Q: The target is an ASCH domain-containing protein: MWNEFTGIFPEFKDKKFTSWYFCNTQDCANKLAELVLKKIKRGTTSLHYWYEKDREEIPREGEFSVITDWDGIAKCIIRNKKITLLPFRELSEELAYIEGEGDRSLEYWREVHLKYFSEELLKINLEFNEDMEIVFEEFETVFPN

The starting minibinder is: MKVTFDGDYVVLEYEGKKLEVKLPPNADRARVREVFLTDPRIRHRAKNAVRFGTPYPFPGVNQ

Predicted starting complex, target first:
């Protein structure tokens, strides 16, 4: 996929890319990859806590990713547009719509992410609270067109 | 994070925990090691997979 993309857009031939899938289940990873391919999902949310704990840099604007399904099969290429660091409680209806999951509402976004982050932190005896920062990555699907 | 190999698996070790990931049949082990140690997205995801004990099928490193 990357070679096909850079064959059409040779200006990106020497750009670095990473390859990954969403979620931690097959159904979720495959479902979200399809939403990105359809350009419905245009953002993703992660917890800033883990970047800090592991002393890693957060994702940056302009980074390319090959989005795969659960089996590692390439589905599309995205490019990060805007990275926003904000408290969980401050996520807007606009950003929930950009993330593009479920009915694209803030209510759906909050329900899913409260459950996800609470369950994740509970595994290490930590409690999630809405003052914790999230990393919101806004991206665009650049291939296929 | 520590990256080793055991049979058909790459073994990821982080914060006193281990996770085994099945290698694809023709995996380049030197490349696999490099990716898990240096690719920021894959490294971040792998550390969390080890930390939480979640399934982590082999990422598409040759894409």
């Amino acid at each position: 996929m990357w070679n096909e993309f850079t064959g059409i857009f040779p200006e990106f031939k020497d750009k670095k890319f990473t390859s990954w899938y969403f979620c931690n289940t097959q159904d979720c990873a495959n479902k979200l990859a399809e939403l990105v391919l359809k350009k419905i999902k245009r953002g993703t949310t992660s917890l800033h806590y883990w970047y800090e704990k592991d002393r890693e840099e957060i994702p940056r604007e302009g980074e390319f990713s090959v989005i795969t399904d659960w089996d590692g099969i390439a589905k599309c290429i995205i490019r990060n547009k805007k990275i926003t660091l904000l408290p969980f409680r401050e996520l807007s209806e606009e950003l929930a719509y950009i993330e593009g999951e479920g009915d694209r509402s803030l209510e759906y976004w909050r329900e899913v992410h409260l459950k996800y982050f609470s369950e994740e932190l509970l595994k290490i005896n930590l409690e999630f609270n809405e003052d914790m920062e999230i990393v919101f990555e806004e991206f665009e699907t650049v291939f296929p067109n | 994070m520590k990256v080793t190999f055991d049979g058909d698996y790459v073994v990821l070790e982080y914060e006193g925990k281990k996770l085994e990931v099945k290698l694809p049949p023709n995996a380049d082990r030197a490349r696999v090691r490099e990716v898990f140690l240096t690719d920021p997205r894959i490294r971040h995801r792998a550390k969390n997979a080890v930390r939480f004990g979640t399934p982590y099928p082999f990422p598409g490193v040759n894409q």

A: All structures and binding effects here are computed predictions, not measurements.

Q: In the binder's second helix, His44 touches target Trp50 and Tyr51 and hydrogen-bonds to Glu56, while binder Asn48 meets Trp50. What happens to affinity with H44F and N48Q?

A: Predicted affinity rises, and this variant becomes the parent. Phe44 lies against target Trp50, Tyr51 and Glu56, and Gln48 adds a hydrogen bond to Glu120. Aromatic packing and longer reach may both help, but their effects cannot be separated.

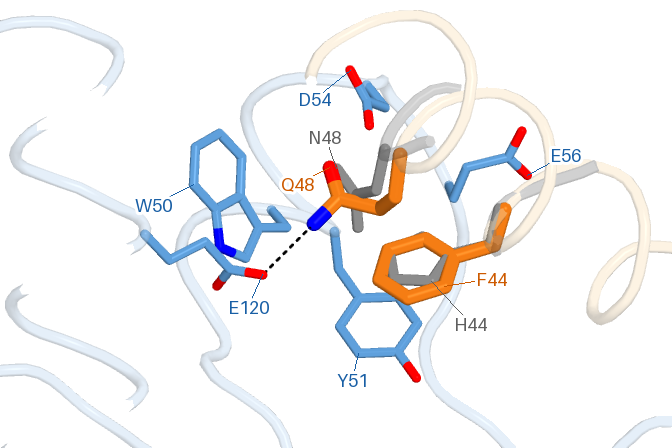
H44F and N48Q, with old side chains gray, new ones orange, and target residues including Trp50, Tyr51 and Glu120 blue. The close-ups each come from a single predicted structure, whose polar contacts are dashed; a bond that most other predictions lack is treated as absent in the text.

Q: On the same helix, Arg41 contacts target Thr18, Trp20 and Pro59 and forms a salt bridge with Glu137. How does R41H affect recognition?

A: Predicted recognition suffers badly. Histidine keeps Thr18 and hydrogen-bonds to Trp20 but, being shorter and mostly neutral, probably cannot replace the salt bridge.

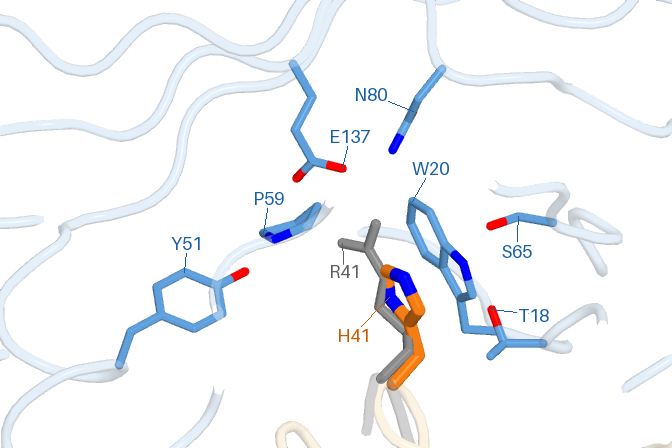
R41H beside target Thr18, Trp20 and Glu137.

Q: Further along, binder Phe52 rests against target Trp50, Glu120 and Lys123. Does F52Y leave binding intact?

A: No, modelled binding is greatly impaired. The added hydroxyl bonds to Glu120's backbone, while binder Gln48 loses its bond to that residue, possibly a poor exchange.

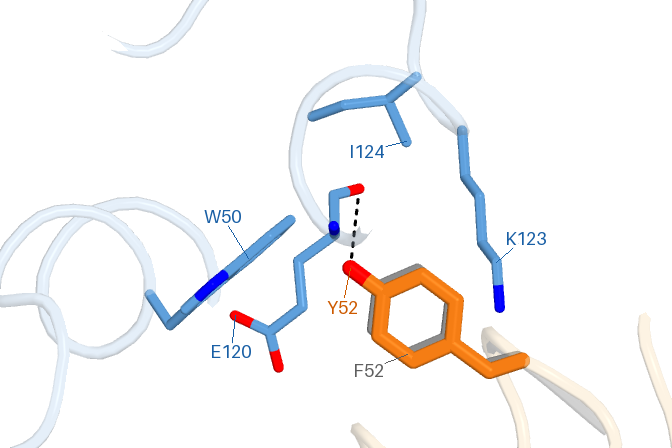
F52Y beside target Trp50, Glu120 and Lys123.

Q: Pro57, in a binder loop, touches target Trp70. True or false: P57R would outperform the parent.

A: True, it is predicted to bind better, and it becomes the parent. Arg57 lies against target Tyr21 and Trp70, hydrogen-bonds with both and pairs with Asp71. A long, positive side chain seems to suit this aromatic patch with its acidic edge.

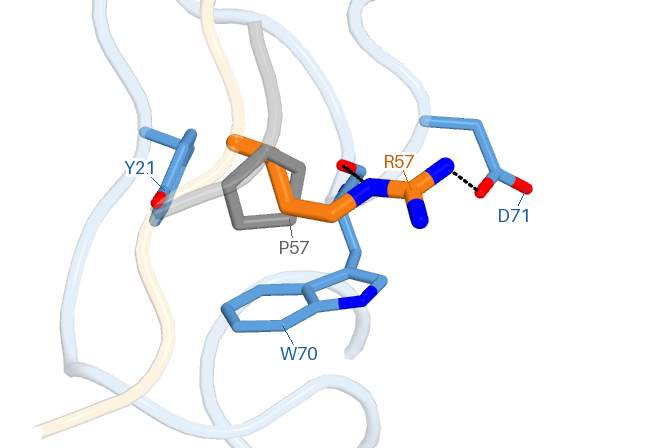
P57R beside target Tyr21, Trp70 and Asp71.

Q: Would F52N, removing the ring that meets target Trp50, Glu120 and Lys123, cost the binder grip?

A: Yes, its predicted grip loosens. Asn52 hydrogen-bonds with Glu120 and Lys123 but leaves Trp50, and binder Gln48 loses its Glu120 bond. The new polar contacts apparently fail to compensate.

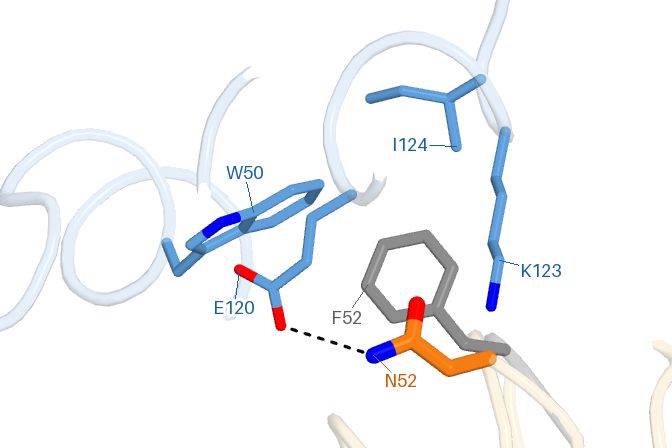
F52N near target Trp50, Glu120 and Lys123.

Q: Binder Phe44 sits against target Trp50, Tyr51 and Glu56. What does F44N do to affinity?

A: Computed affinity falls sharply. Asn44 retains only Tyr51, suggesting that a small polar group cannot cover this aromatic surface.

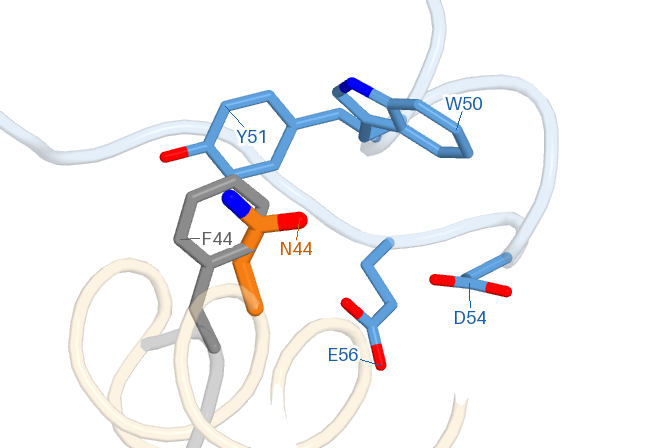
F44N beside target Trp50, Tyr51 and Glu56.

Q: Can you help me understand how F44M, replacing that same ring, affects recognition?

A: Recognition is predicted to suffer. Met44 keeps all of those neighbours and adds target Asp54, though binder Gln48's bond to target Glu120 disappears. A flexible hydrophobic chain seems only a partial substitute for a flat ring.

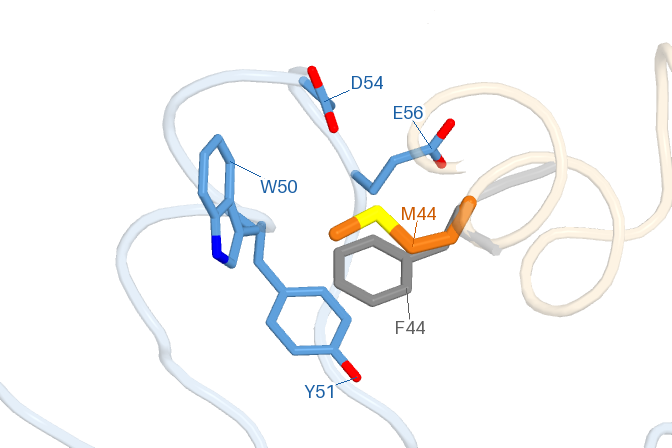
F44M among target Trp50, Tyr51, Asp54 and Glu56.

Q: Glu15, on the binder's second strand, pairs with target Lys53 but sits near the like-charged Asp54. Does binding survive E15Q unharmed?

A: No, predicted binding weakens. Gln15 makes no lasting target contact, and binder Gln48 again loses its hydrogen bond. Removing negative charge near Lys53 may contribute.

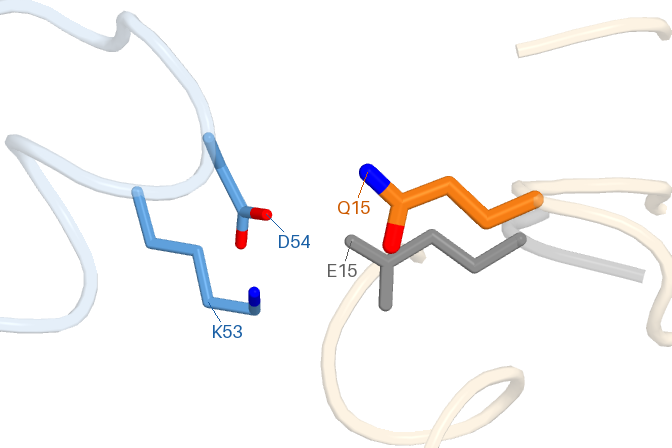
E15Q near target Lys53 and Asp54.

Q: Ala30, in the binder's first helix, has no stable target contact. Arg45, in the second, touches target Trp20 and bonds to the backbones of Tyr21 and Cys23. True or false: A30E with R45M would beat the parent.

A: False, they are predicted to tie, so the parent stays. Glu30 finds no partner, and Met45 keeps Trp20 without the hydrogen bonds. New packing of binder Asp39 and Ile42 against target Thr18 may offset that loss.

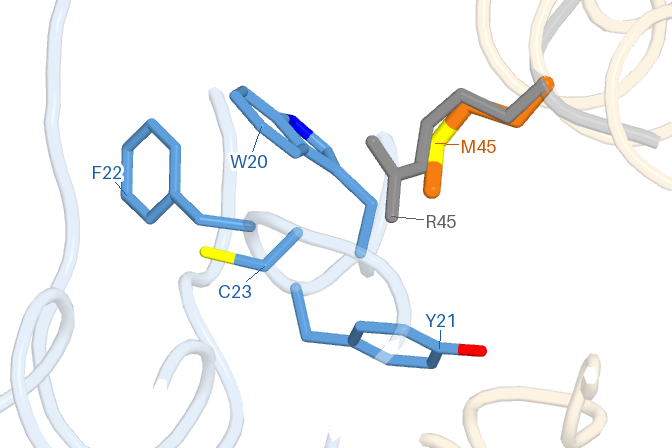
R45M beside target Trp20, Tyr21 and Cys23.

Q: Binder Gln48 touches target Trp50 and hydrogen-bonds to Glu120. Would Q48D loosen the grip?

A: Yes, the predicted grip is far weaker. The complex is too uncertain for its contacts to be read, but a shorter, negative side chain could plausibly repel Glu120.

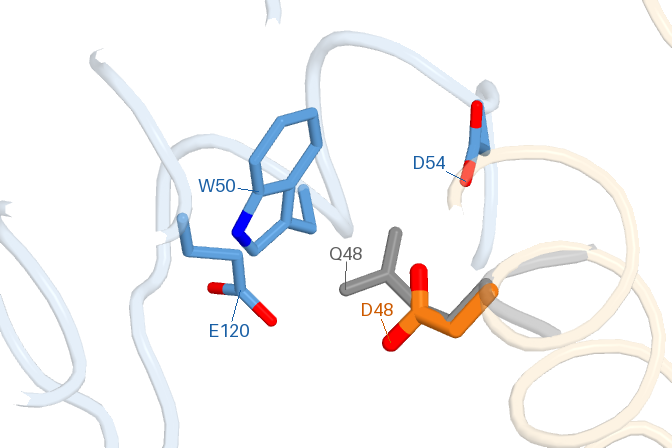
Q48D overlaid on the parent's pose, near target Trp50, Asp54 and Glu120.

Q: What happens to affinity when Q48F replaces that same glutamine and Q63S changes the binder's last residue, which grazes target Ser19?

A: Predicted affinity drops steeply, and no reliable binding arrangement emerges. Losing the bond to target Glu120 could matter, but neither mutation can be blamed alone.

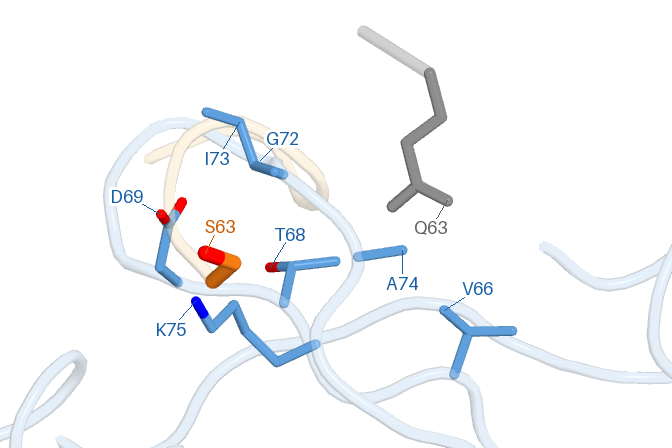
Q63S overlaid on the parent's pose, with target Thr68, Asp69 and Gly72.

Q: Asp6, on the binder's first strand, has no steady partner. How is recognition affected by D6K together with R45M, at the arginine that bonds to target Tyr21 and Cys23?

A: Modelled recognition looks essentially the same, and neither mutation is kept. Lys6 does not engage, while Met45 again touches target Trp20 as binder Asp39 and Ile42 settle against target Thr18. The arginine's hydrogen bonds appear dispensable.

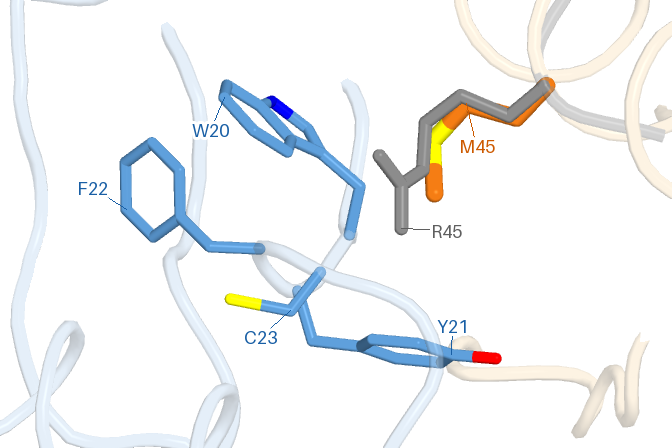
R45M near target Trp20, Tyr21, Phe22 and Cys23.

Q: Asn62, in the binder's tail, only brushes target Asp71 and Gly72. Does N62Y leave binding intact?

A: Yes, predicted binding is essentially untouched, and the parent stays. Tyr62 leans on target Ser19 and bonds to its backbone, but binder Pro59 leaves target Trp20, perhaps cancelling the gain.

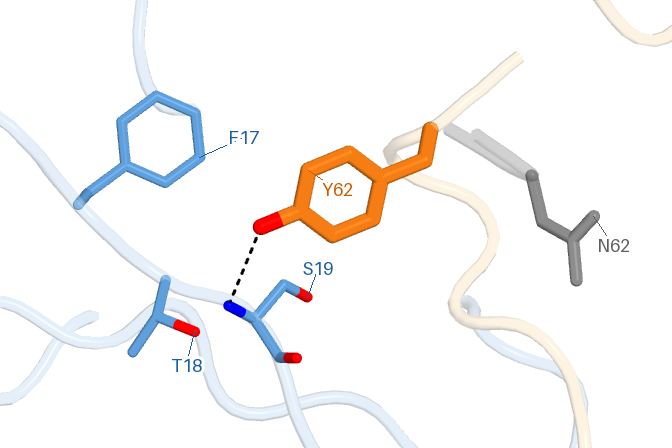
N62Y near target Phe17, Thr18 and Ser19, with the parent overlaid on the variant's pose.

Q: Binder Phe52 still meets target Trp50, Glu120 and Lys123. True or false: with P57R now present, F52Y would outperform the parent.

A: False, it is expected to bind far worse. Tyr52 again bonds to Glu120's backbone while binder Gln48 loses its bond, suggesting that the hydroxyl disturbs this corner in either background.

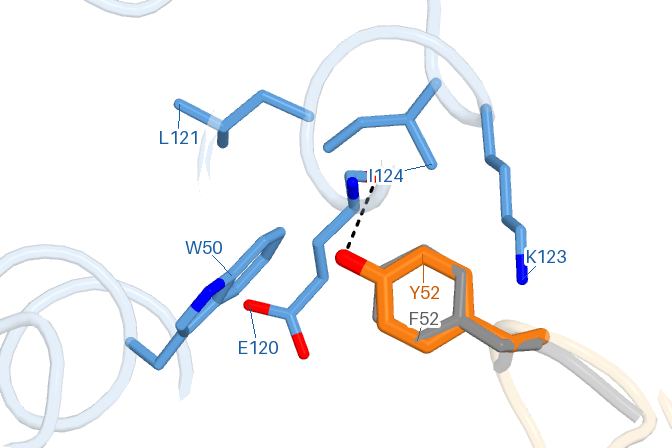
F52Y among target Trp50, Glu120, Lys123 and Ile124.

Q: If F44R replaced the binder's ring against target Trp50, Tyr51 and Glu56, would the grip slip?

A: Yes, the modelled grip loosens. Arg44 hydrogen-bonds to Tyr51 and touches Glu56 but gives up Trp50, which probably prefers a hydrophobic partner here.

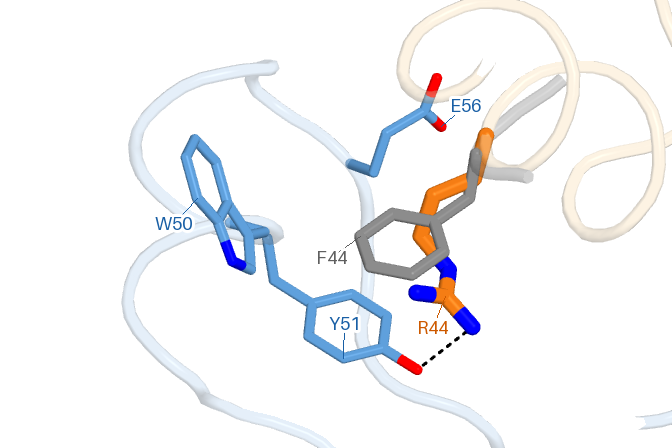
F44R beside target Trp50, Tyr51 and Glu56.

Q: E15D shortens the binder glutamate that pairs with target Lys53. What happens to affinity?

A: Predicted affinity holds steady, and the parent is retained. Asp15 loses the salt bridge just as Gln15 does, so negative charge may matter more than the direct contact.

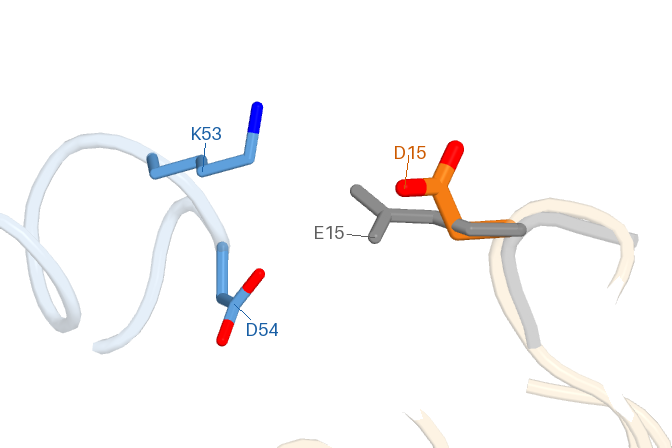
E15D near target Lys53 and Asp54.

Q: Binder Arg41 meets target Thr18, Trp20 and Glu137, and binder Phe52 meets target Trp50, Glu120 and Lys123. What is the effect of R41L plus F52E on recognition?

A: Computed recognition suffers severely, leaving no trustworthy structure of the complex. Leucine cannot pair with Glu137 and glutamate might repel Glu120, but each mutation's share is unknown.

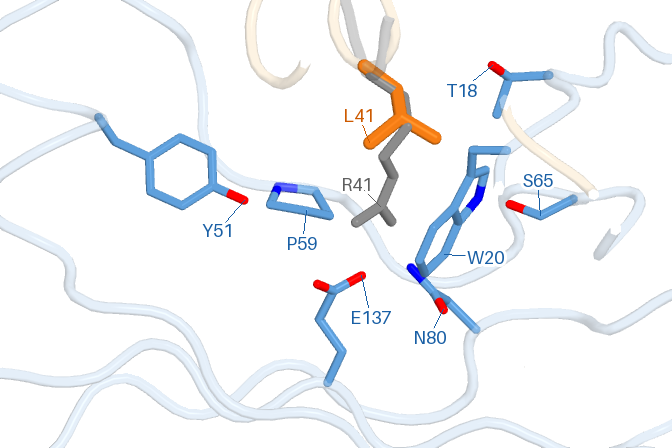
R41L overlaid on the parent's pose, near target Thr18, Trp20 and Glu137.

Q: Is binding preserved if R41L instead accompanies R57E, at the loop arginine holding target Tyr21, Trp70 and Asp71?

A: No, predicted binding is heavily impaired. Leu41 touches target Thr18 and Glu63, Glu57 touches only Gly72, and binder Asp39 and Arg45 lose their hydrogen bonds. Removing both positive charges from acidic partners probably unsettles the interface.

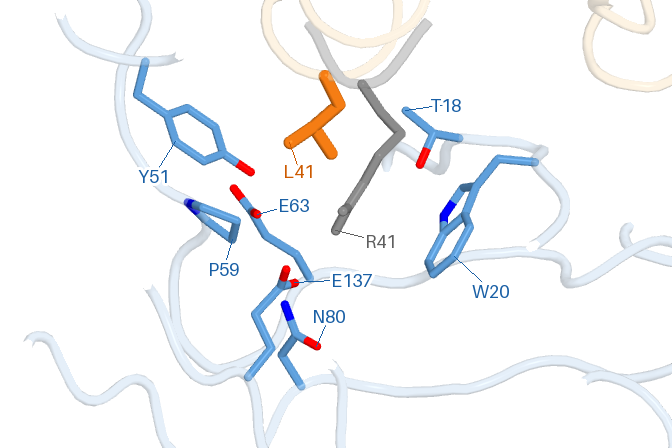
R41L with target Thr18, Trp20, Glu63 and Glu137.

Q: Would the binder lose grip with R41W, putting a large ring where arginine meets target Thr18, Trp20 and Glu137?

A: Yes, its grip is predicted to loosen. Trp41 keeps Thr18 and Trp20 and reaches target Tyr51, but the extra packing apparently cannot repay the lost salt bridge.

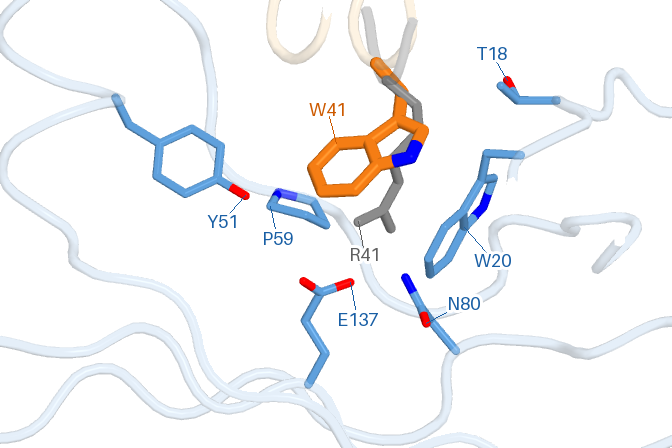
R41W beside target Thr18, Trp20, Tyr51 and Glu137.

Q: Which design is best overall?

A: The one carrying H44F, N48Q and P57R, which has a confidently modelled interface and is predicted to bind far better than the start: MKVTFDGDYVVLEYEGKKLEVKLPPNADRARVREVFLTDPRIRFRAKQAVRFGTPYRFPGVNQ

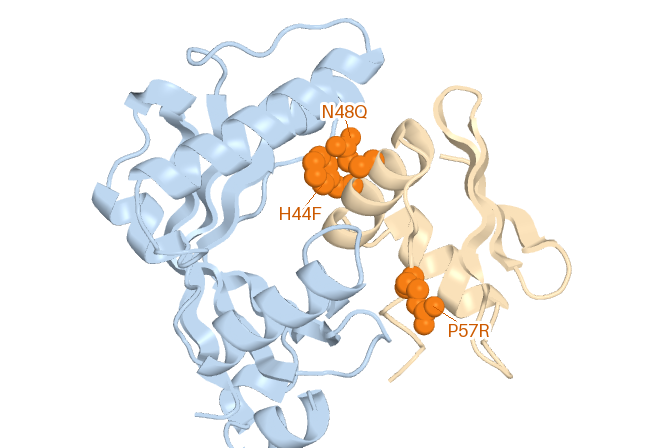
The final complex, with the target pale blue, the binder pale orange and the H44F, N48Q and P57R side chains as orange spheres.

Q: What does this target want from a binder?

A: The predictions favor a helix presenting phenylalanines at 44 and 52 around target Trp50, with Gln48 between them reaching target Glu120. They also favor arginines at binder positions 41 and 57, each lying against a target tryptophan and pairing with an acid, Glu137 and Asp71 respectively. Binder position 15 seems best kept acidic, while 45 tolerates methionine and 62 tyrosine.

They disfavor giving up the ring at 44, placing tyrosine or asparagine at 52, putting aspartate at 48, or removing the positive charge at 41. An extra hydrogen bond does not appear to be worth disturbing the aromatic packing or those arginine salt bridges.